Target, a gamma-glutamylcyclotransferase AIG2-like domain-containing protein from Micrococcales: MTRPEERHVERIFSFGTLQDPVVQASLFGRPLVARADSLHGWALRDIRIDDAEVVALSGLDMHPALVETGSTQDVVCGAILEVTPKELVDADVYERRTFHRISVVLESGTRAWAYVPSS

Starting design, a 73-residue minibinder: MSEEERERERAVRRALGRILRKMQRIYKERGGRLLTKEEAAELVEEEMPGFTEEDIAEAEEFIEEYFPQYIEQ

Computed backbone of the complex, before any changes:
């Protein structure tokens, strides 16, 4: 049985700092449970993050970023994080200067949001 | 919940992030020696000026529950 606010669960596929418990504490005020999954057709490239608040929270000035390759041989391993719609807004604020969300289907068949570079 | 309450909740969470990063840094600088409970409480007090006792207690309980690996028990 699902509570009204929690019945609308959003899923984020994470391969980076959203899996960090400190980032989760700061953004969401709670730890998230991670469930392993994979995304085919994409690869990772490191990009520099110029946002000082993001770097201070993540502890990293280089973050992995998804690049679409179109090759089924390319696989990104990561995890599904389940969040509320309000928490998804907080995740968007954390990511939005560099990334935006797209909908993807993971290896498990689960539909999730993934953050990709805005440019 | 009012917009003022939501803003306070976010401020508490941002303070938690600062506290936790400082605890991690101290832990690393000490070669893995844990903080005492007194040291952790001092960090919380330093990072949460002007917060209520309830907010401070919530932050301390959060750290103890989810990040006990940094604090001597």
């Amino acid at each position: 049985m699902t509570r009204p606010e929690e019945r609308h669960v959003e899923r984020i596929f994470s391969f980076g700092t959203l899996q960090d418990p400190v980032v989760q504490a700061s953004l969401f005020g709670r730890p998230l449970v991670a469930r392993a999954d994979s995304l085919h057709g994409w690869a990772l490239r490191d990009i520099r993050i110029d946002d000082a608040e993001v770097v201070a929270l993540s502890g990293l000035d280089m973050h992995p970023a998804l690049v679409e390759t179109g090759s089924t041989q390319d696989v990104v391993c990561g995890a599904i994080l389940e969040v509320t719609p309000k928490e998804l807004v907080d995740a968007d604020v954390y990511e939005r200067r560099t990334f935006h969300r797209i909908s993807v289907v993971l290896e498990s068949g689960t539909r999730a949001w993934a953050y990709v570079p805005s440019s | 919940m009012s917009e003022e309450e939501r803003e306070r909740e976010r401020a508490v969470r941002r303070a938690l992030g600062r506290i936790l990063r400082k605890m991690q840094r101290i832990y690393k600088e000490r070669g893995g020696r844990l903080l005492t409970k007194e040291e952790a409480a001092e960090l919380v007090e330093e990072e949460m000026p002007g917060f209520t006792e309830e907010d401070i207690a919530e932050a301390e309980e959060f750290i103890e529950e989810y990040f006990p690996q940094y604090i001597e028990q």

The site centers on target residues Asp20 to Pro31, a short, largely nonpolar helix with its flanking loops. Target Ala56 to Gly59, Lys86 and Asp90 lie nearby. The binder meets this surface with helix 1, helix 3 and an adjoining loop. All structures and outcomes here come from computed models of the complex, not from measurements. Substitutions are always in the binder, and each variant is compared with the working design, the best one so far.

## Variant 1

In helix 1, Arg13 lies along target Ser26 to Gly29, hydrogen-bonds to the Leu27 backbone there and forms a salt bridge with target Asp90. Binder Leu20 touches target Val22. What follows from Arg13 to Lys with Leu20 to Tyr?

Prediction: The pair is predicted to be strongly deleterious, and no reliable binding mode emerges. Lysine keeps the charge with less reach, and tyrosine may crowd target Val22, but their effects cannot be separated.

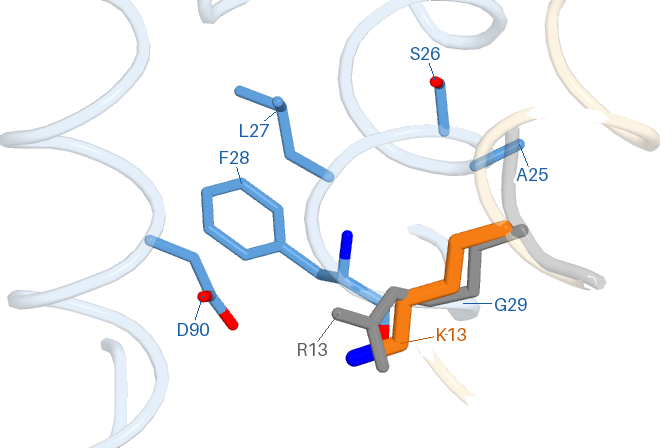
Arg13 to Lys overlaid on the earlier pose, with the old side chain gray, the new one orange, and target Ala25 to Gly29 and Asp90 blue. Here and below, any dashes link polar atoms that lie close in one sampled model; only those that persist from model to model count as bonds in the text.

## Variant 2

Gly17 in helix 1 grazes target Val22, Ser26 and Leu57. How does Gly17 to Phe fare?

Prediction: This is a far poorer predicted binder, with no dependable placement on the target. The helix probably passes too close here to admit a ring.

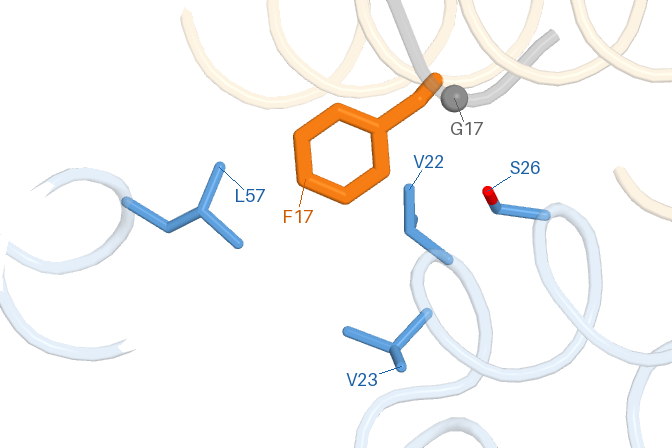
Gly17 to Phe beside target Val22, Val23, Ser26 and Leu57.

## Variant 3

Arg13 pairs with target Asp90, while Tyr66 in helix 3 rests on target Pro31. What do Arg13 to Phe and Tyr66 to Met do?

Prediction: They are predicted to be very harmful, leaving the complex uncertain. Losing the charge pair, the ring against proline, or both could be responsible.

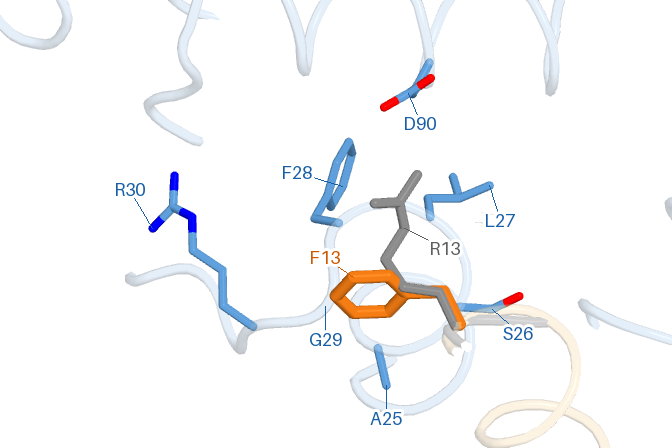
Arg13 to Phe overlaid on the earlier pose, near target Ala25 to Arg30 and Asp90.

## Variant 4

In helix 1, Glu9 has no lasting target contact. Arg21 forms a salt bridge with target Asp20, leans on target Val22 and Ser58, and hydrogen-bonds to the target backbone at Leu57 and Ser58. What comes of Glu9 to Val with Arg21 to Met?

Prediction: A much poorer predicted binder results, with no clear pose. Methionine cannot reproduce arginine's polar bonds, which is the likelier cause, though valine may contribute.

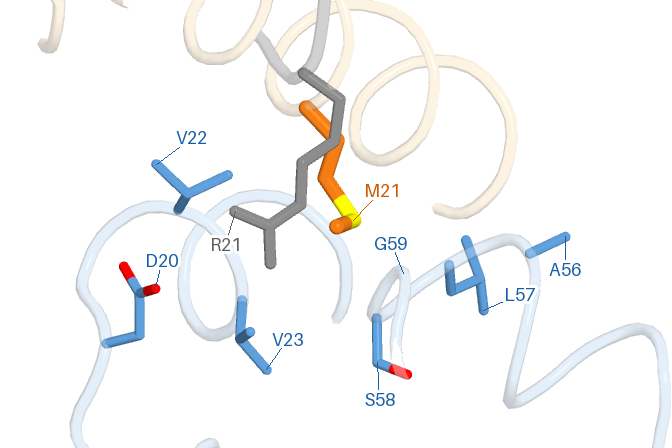
Arg21 to Met near target Asp20, Val22, Leu57 and Ser58.

## Variant 5

Arg13 and Arg21 pair with target Asp90 and Asp20, respectively. What happens with Arg13 to Phe plus Arg21 to Asn?

Prediction: The combination is predicted to be highly deleterious, and its docking is unresolved. Neither replacement can form a salt bridge, a plausible cost that cannot be divided between them.

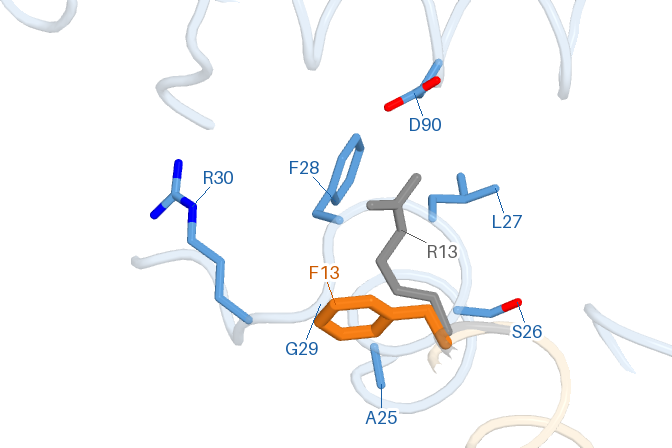
Arg13 to Phe superimposed on the earlier pose, with target Ala25 to Arg30 and Asp90.

## Variant 6

Arg21 links target Asp20 with the target backbone at Leu57 and Ser58. What does Arg21 to Gly do alone?

Prediction: It is predicted to be severely harmful, and no trustworthy complex forms. Glycine removes the linking side chain and may also loosen helix 1.

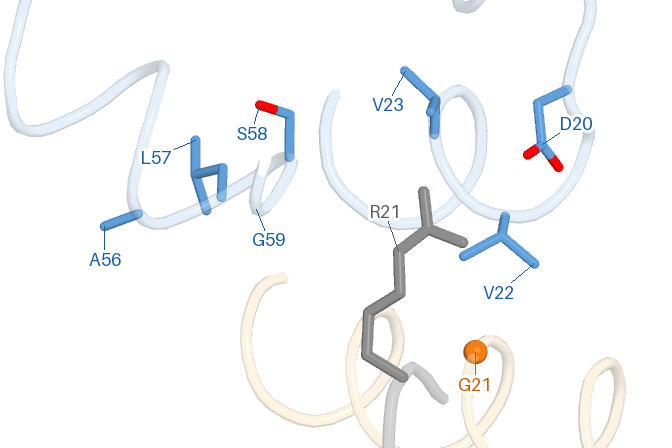
Arg21 to Gly with target Asp20, Val22 and Ala56 to Gly59.

## Variant 7

Arg21 faces the carboxylate of target Asp20. How does Arg21 to Glu compare?

Prediction: Glutamate makes a far poorer predicted binder, without a settled pose. Its negative charge probably repels target Asp20, and it cannot donate hydrogen bonds to backbone carbonyls.

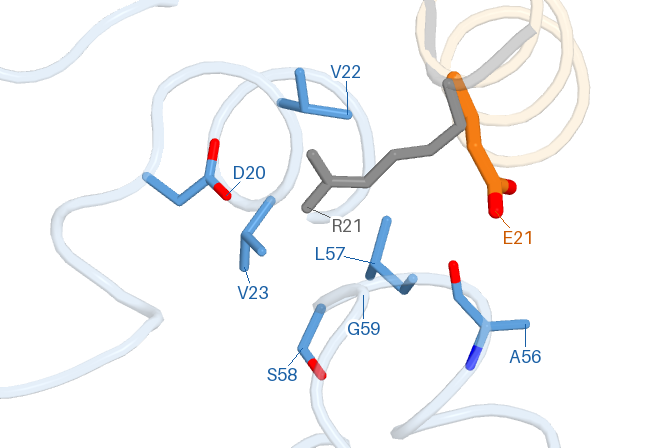
Arg21 to Glu overlaid on the earlier pose, near target Asp20, Leu57 and Ser58.

## Variant 8

Arg21 donates hydrogen bonds to target Leu57 and Ser58. What is the effect of Arg21 to Asn by itself?

Prediction: The substitution is predicted to be strongly deleterious, and the binder's position becomes uncertain. Asparagine can donate hydrogen bonds but is short and uncharged, suggesting that this site needs both reach and positive charge.

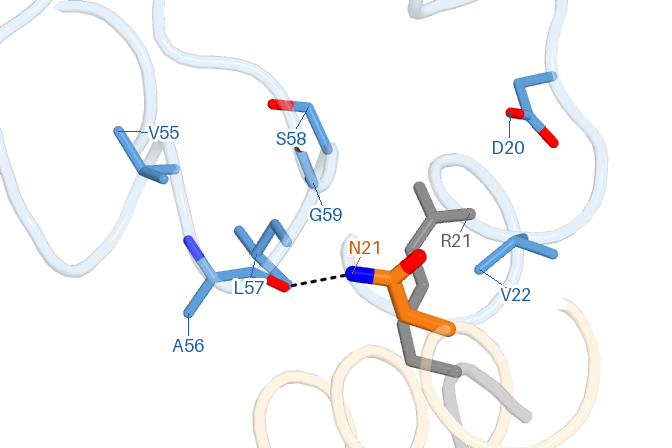
Arg21 to Asn beside target Asp20, Val22 and Val55 to Gly59.

## Variant 9

Arg14 in helix 1 brushes target Ser26, and binder Tyr66 covers target Pro31. What results from Arg14 to Leu with Tyr66 to Trp?

Prediction: Together they are predicted to be very harmful. Leu14 makes no steady contact, while Trp66 still meets target Pro31. The binder's Gly17 backbone gains a hydrogen bond to target Ser26, and binder Phe62 loses target Arg30. The larger ring may shift helix 3, but these modest changes hardly explain so large a decline.

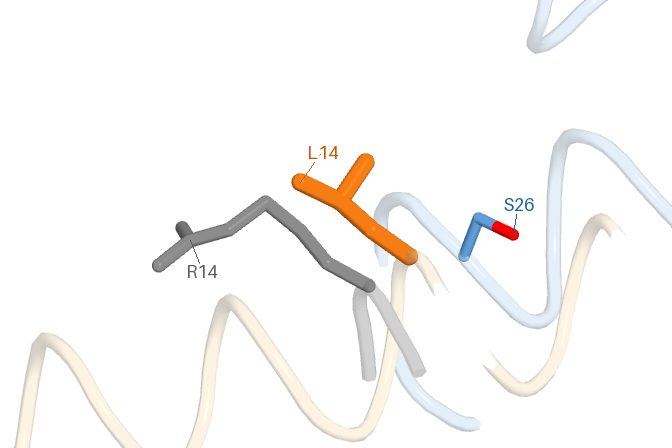
Arg14 to Leu next to target Ser26.

## Variant 10

Arg13 reaches target Ser26 to Gly29 and Asp90, whereas Arg14 only skims target Ser26. What about Arg13 to Gln with Arg14 to Gln?

Prediction: The variant is a much poorer predicted binder and has no convincing pose. Removing two positive charges may reduce attraction to the acidic target, though neither substitution is isolated.

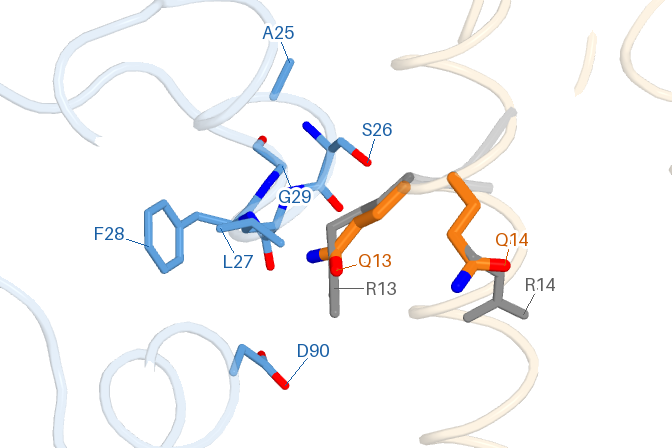
Arg13 to Gln and Arg14 to Gln overlaid on the earlier pose, with target Ala25 to Gly29 and Asp90.

## Variant 11

Phe62 in helix 3 sits against target Ala25, Gly29 and Arg30, and binder Arg14 lightly touches target Ser26. How do Arg14 to Leu and Phe62 to Asn fare?

Prediction: They are predicted to be deleterious. Leu14 just reaches target Ser26, and Asn62 only grazes target Gly29. Binder Arg21 loses its hydrogen bond to target Ser58, and binder Phe67 leaves target Val22, so the ring at 62 may help seat the wider interface.

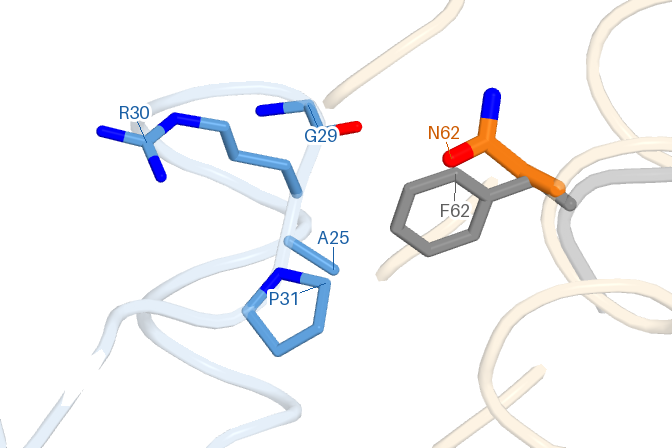
Phe62 to Asn near target Ala25, Gly29, Arg30 and Pro31.

## Variant 12

Arg6, early in helix 1, makes glancing contact with target Lys86. What does Arg6 to Tyr bring?

Prediction: It is predicted to be beneficial, and Tyr6 enters the working design. The tyrosine packs against target Lys86, probably replacing repulsion between like charges with a flat surface for the lysine's hydrocarbon chain.

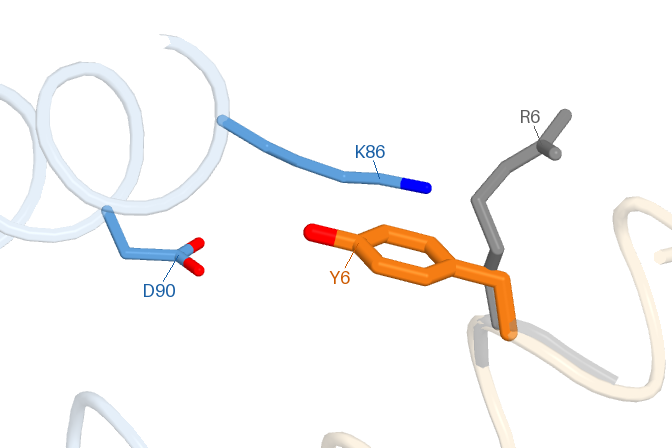
Arg6 to Tyr with target Lys86 and Asp90.

## Variant 13

Arg13 now lies along target Ser26 to Gly29, hydrogen-bonds with target Ser26 and Leu27, and pairs with target Asp90. Glu58 in binder helix 3 has no stable contact. What follows from Arg13 to Asn with Glu58 to Lys?

Prediction: This is a better predicted binder, and both substitutions join Tyr6 in the working design. Asn13 touches only target Ser26, and Lys58 makes no steady contact, so these contacts do not explain the gain. Neither substitution can take sole credit, but Arg13 appears dispensable in this setting.

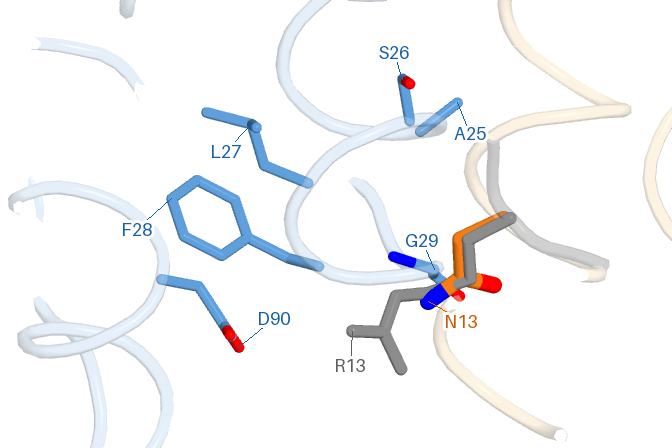
Arg13 to Asn beside target Ala25 to Gly29 and Asp90.

## Variant 14

Met1, in the binder's opening loop, has no persistent target contact. What does Met1 to Ser do?

Prediction: The change is predicted to be neutral and is not carried forward. Serine does not engage the target either, which probably explains the similar result.

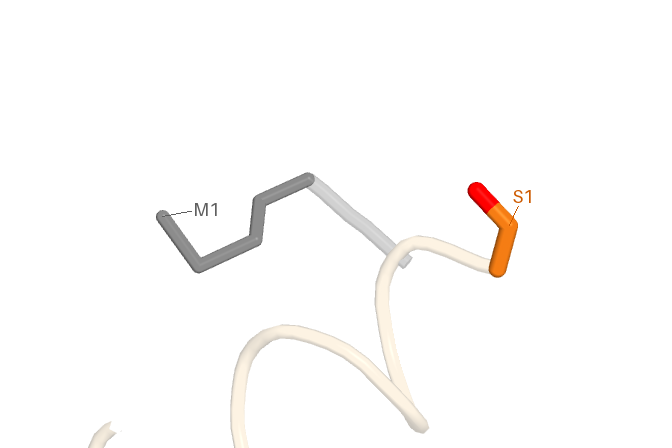
Met1 to Ser, with the old binder overlaid on the new pose and no target residue close enough to draw.

## Variant 15

Arg21 still bonds to target Asp20, Leu57 and Ser58 and touches target Val22. How does Arg21 to Met fare alone?

Prediction: It is predicted to be severely deleterious, with no reliable complex. A long nonpolar chain seems insufficient without the charged, hydrogen-bonding tip, in keeping with the glycine, glutamate and asparagine results.

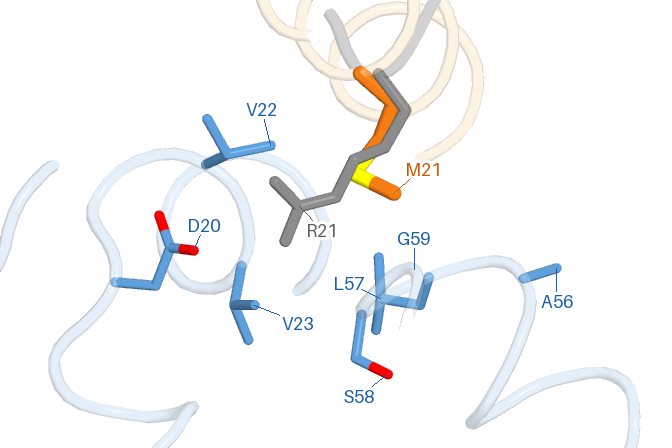
Arg21 to Met among target Asp20, Val22 and Ala56 to Gly59.

## Variant 16

Phe62 covers target Ala25, Gly29 and Arg30, while binder Tyr66 meets target Pro31. What happens with Phe62 to His and Tyr66 to Asn?

Prediction: The result is a far poorer predicted binder whose placement is unclear. Smaller, more polar side chains probably cover this patch less well, although each one's share is unknown.

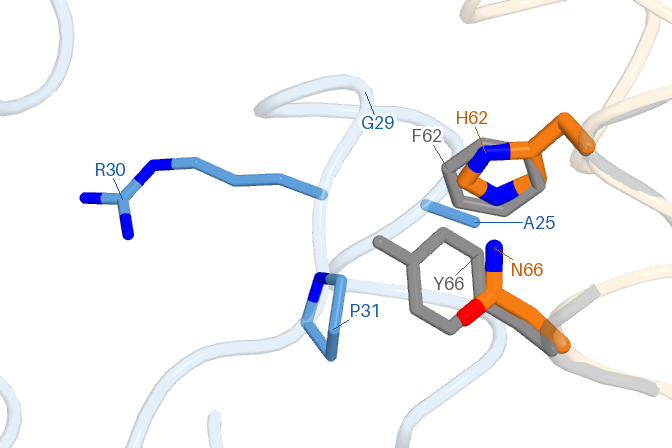
Phe62 to His and Tyr66 to Asn overlaid on the earlier pose, with target Ala25 and Gly29 to Pro31.

## Variant 17

Phe67, in the loop after helix 3, nestles against target Pro21, Val22 and Ala25. Binder Arg14 brushes target Ser26. What do Arg14 to Ser and Phe67 to Leu produce?

Prediction: These substitutions are predicted to be very harmful, and no credible pose remains. Leucine may underfill the nonpolar patch, while serine removes a charge and may weaken helix 1.

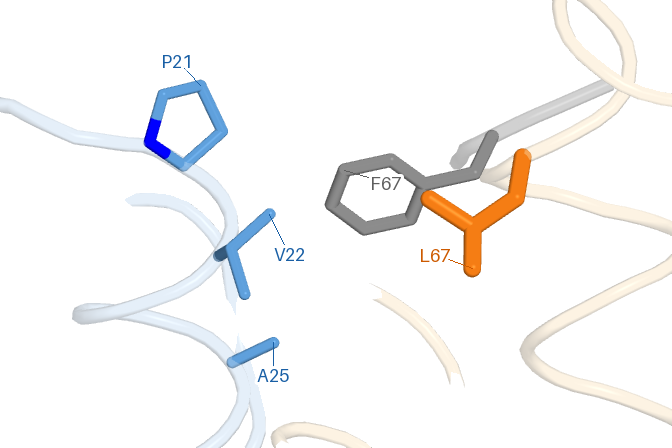
Phe67 to Leu superimposed on the earlier pose, near target Pro21, Val22 and Ala25.

## Variant 18

Asn13 rests on target Ser26, and binder Phe62 on target Ala25, Gly29 and Arg30. What comes of Asn13 to Gln with Phe62 to Leu?

Prediction: The pair is predicted to be strongly deleterious. Gln13 reaches target Ser26 and Gly29, but Leu62 scarcely meets that glycine. Binder Leu16 and Tyr66 gain contacts with target Ala25 and Arg30, respectively. Meanwhile, binder Arg10 loses its salt bridge to target Asp90, and binder Arg21 and Phe67 stop packing against target Ser58 and Val22, respectively. The binder seems to shift, perhaps for want of the ring, though glutamine could contribute.

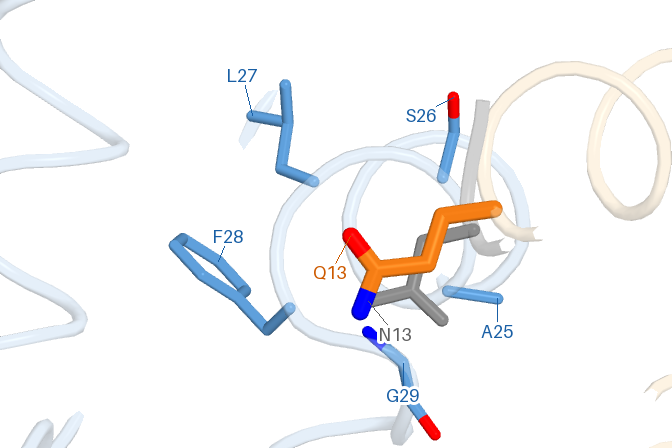
Asn13 to Gln alongside target Ala25 to Gly29.

## The final design and its lessons

The best design, variant 13, carries Arg6 to Tyr, Arg13 to Asn and Glu58 to Lys: MSEEEYERERAVNRALGRILRKMQRIYKERGGRLLTKEEAAELVEEEMPGFTEEDIAKAEEFIEEYFPQYIEQ

It is a far better predicted binder than the starting design, and its interface is modeled with confidence.

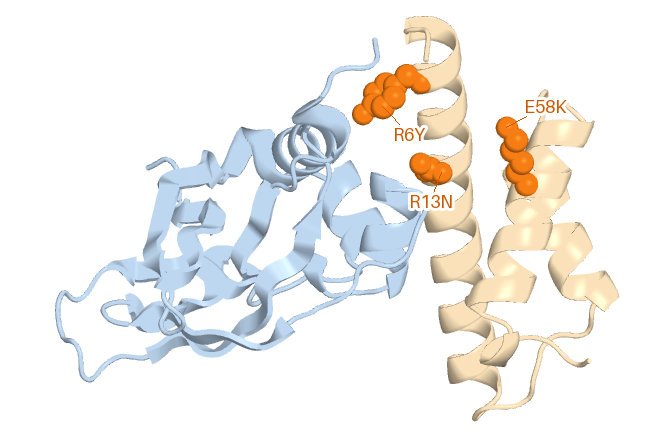
The whole final complex, with the target pale blue, the binder pale orange and side chains that differ from the start as orange spheres.

The predictions most clearly favor arginine at binder position 21, joining target Asp20 to the target backbone at Leu57 and Ser58. They also favor the aromatic set of Phe62, Tyr66 and Phe67 over the target surface from Pro21 to Pro31, and Leu20 against target Val22, although that evidence comes from paired substitutions.

At the charged end of the site, they favor Tyr6, which in the final model lies against target Lys86 and hydrogen-bonds to target Asp90, while binder Arg10 forms a salt bridge with the same aspartate. With Tyr6 and Lys58 in the binder, a small polar asparagine suits position 13.

The models argue against replacing Arg21, putting a bulky ring at Gly17, or trading the aromatic set for smaller or more polar side chains. Arg14 also merits caution despite its slight contact, since every variant that replaces it, always alongside another substitution, is a poorer predicted binder.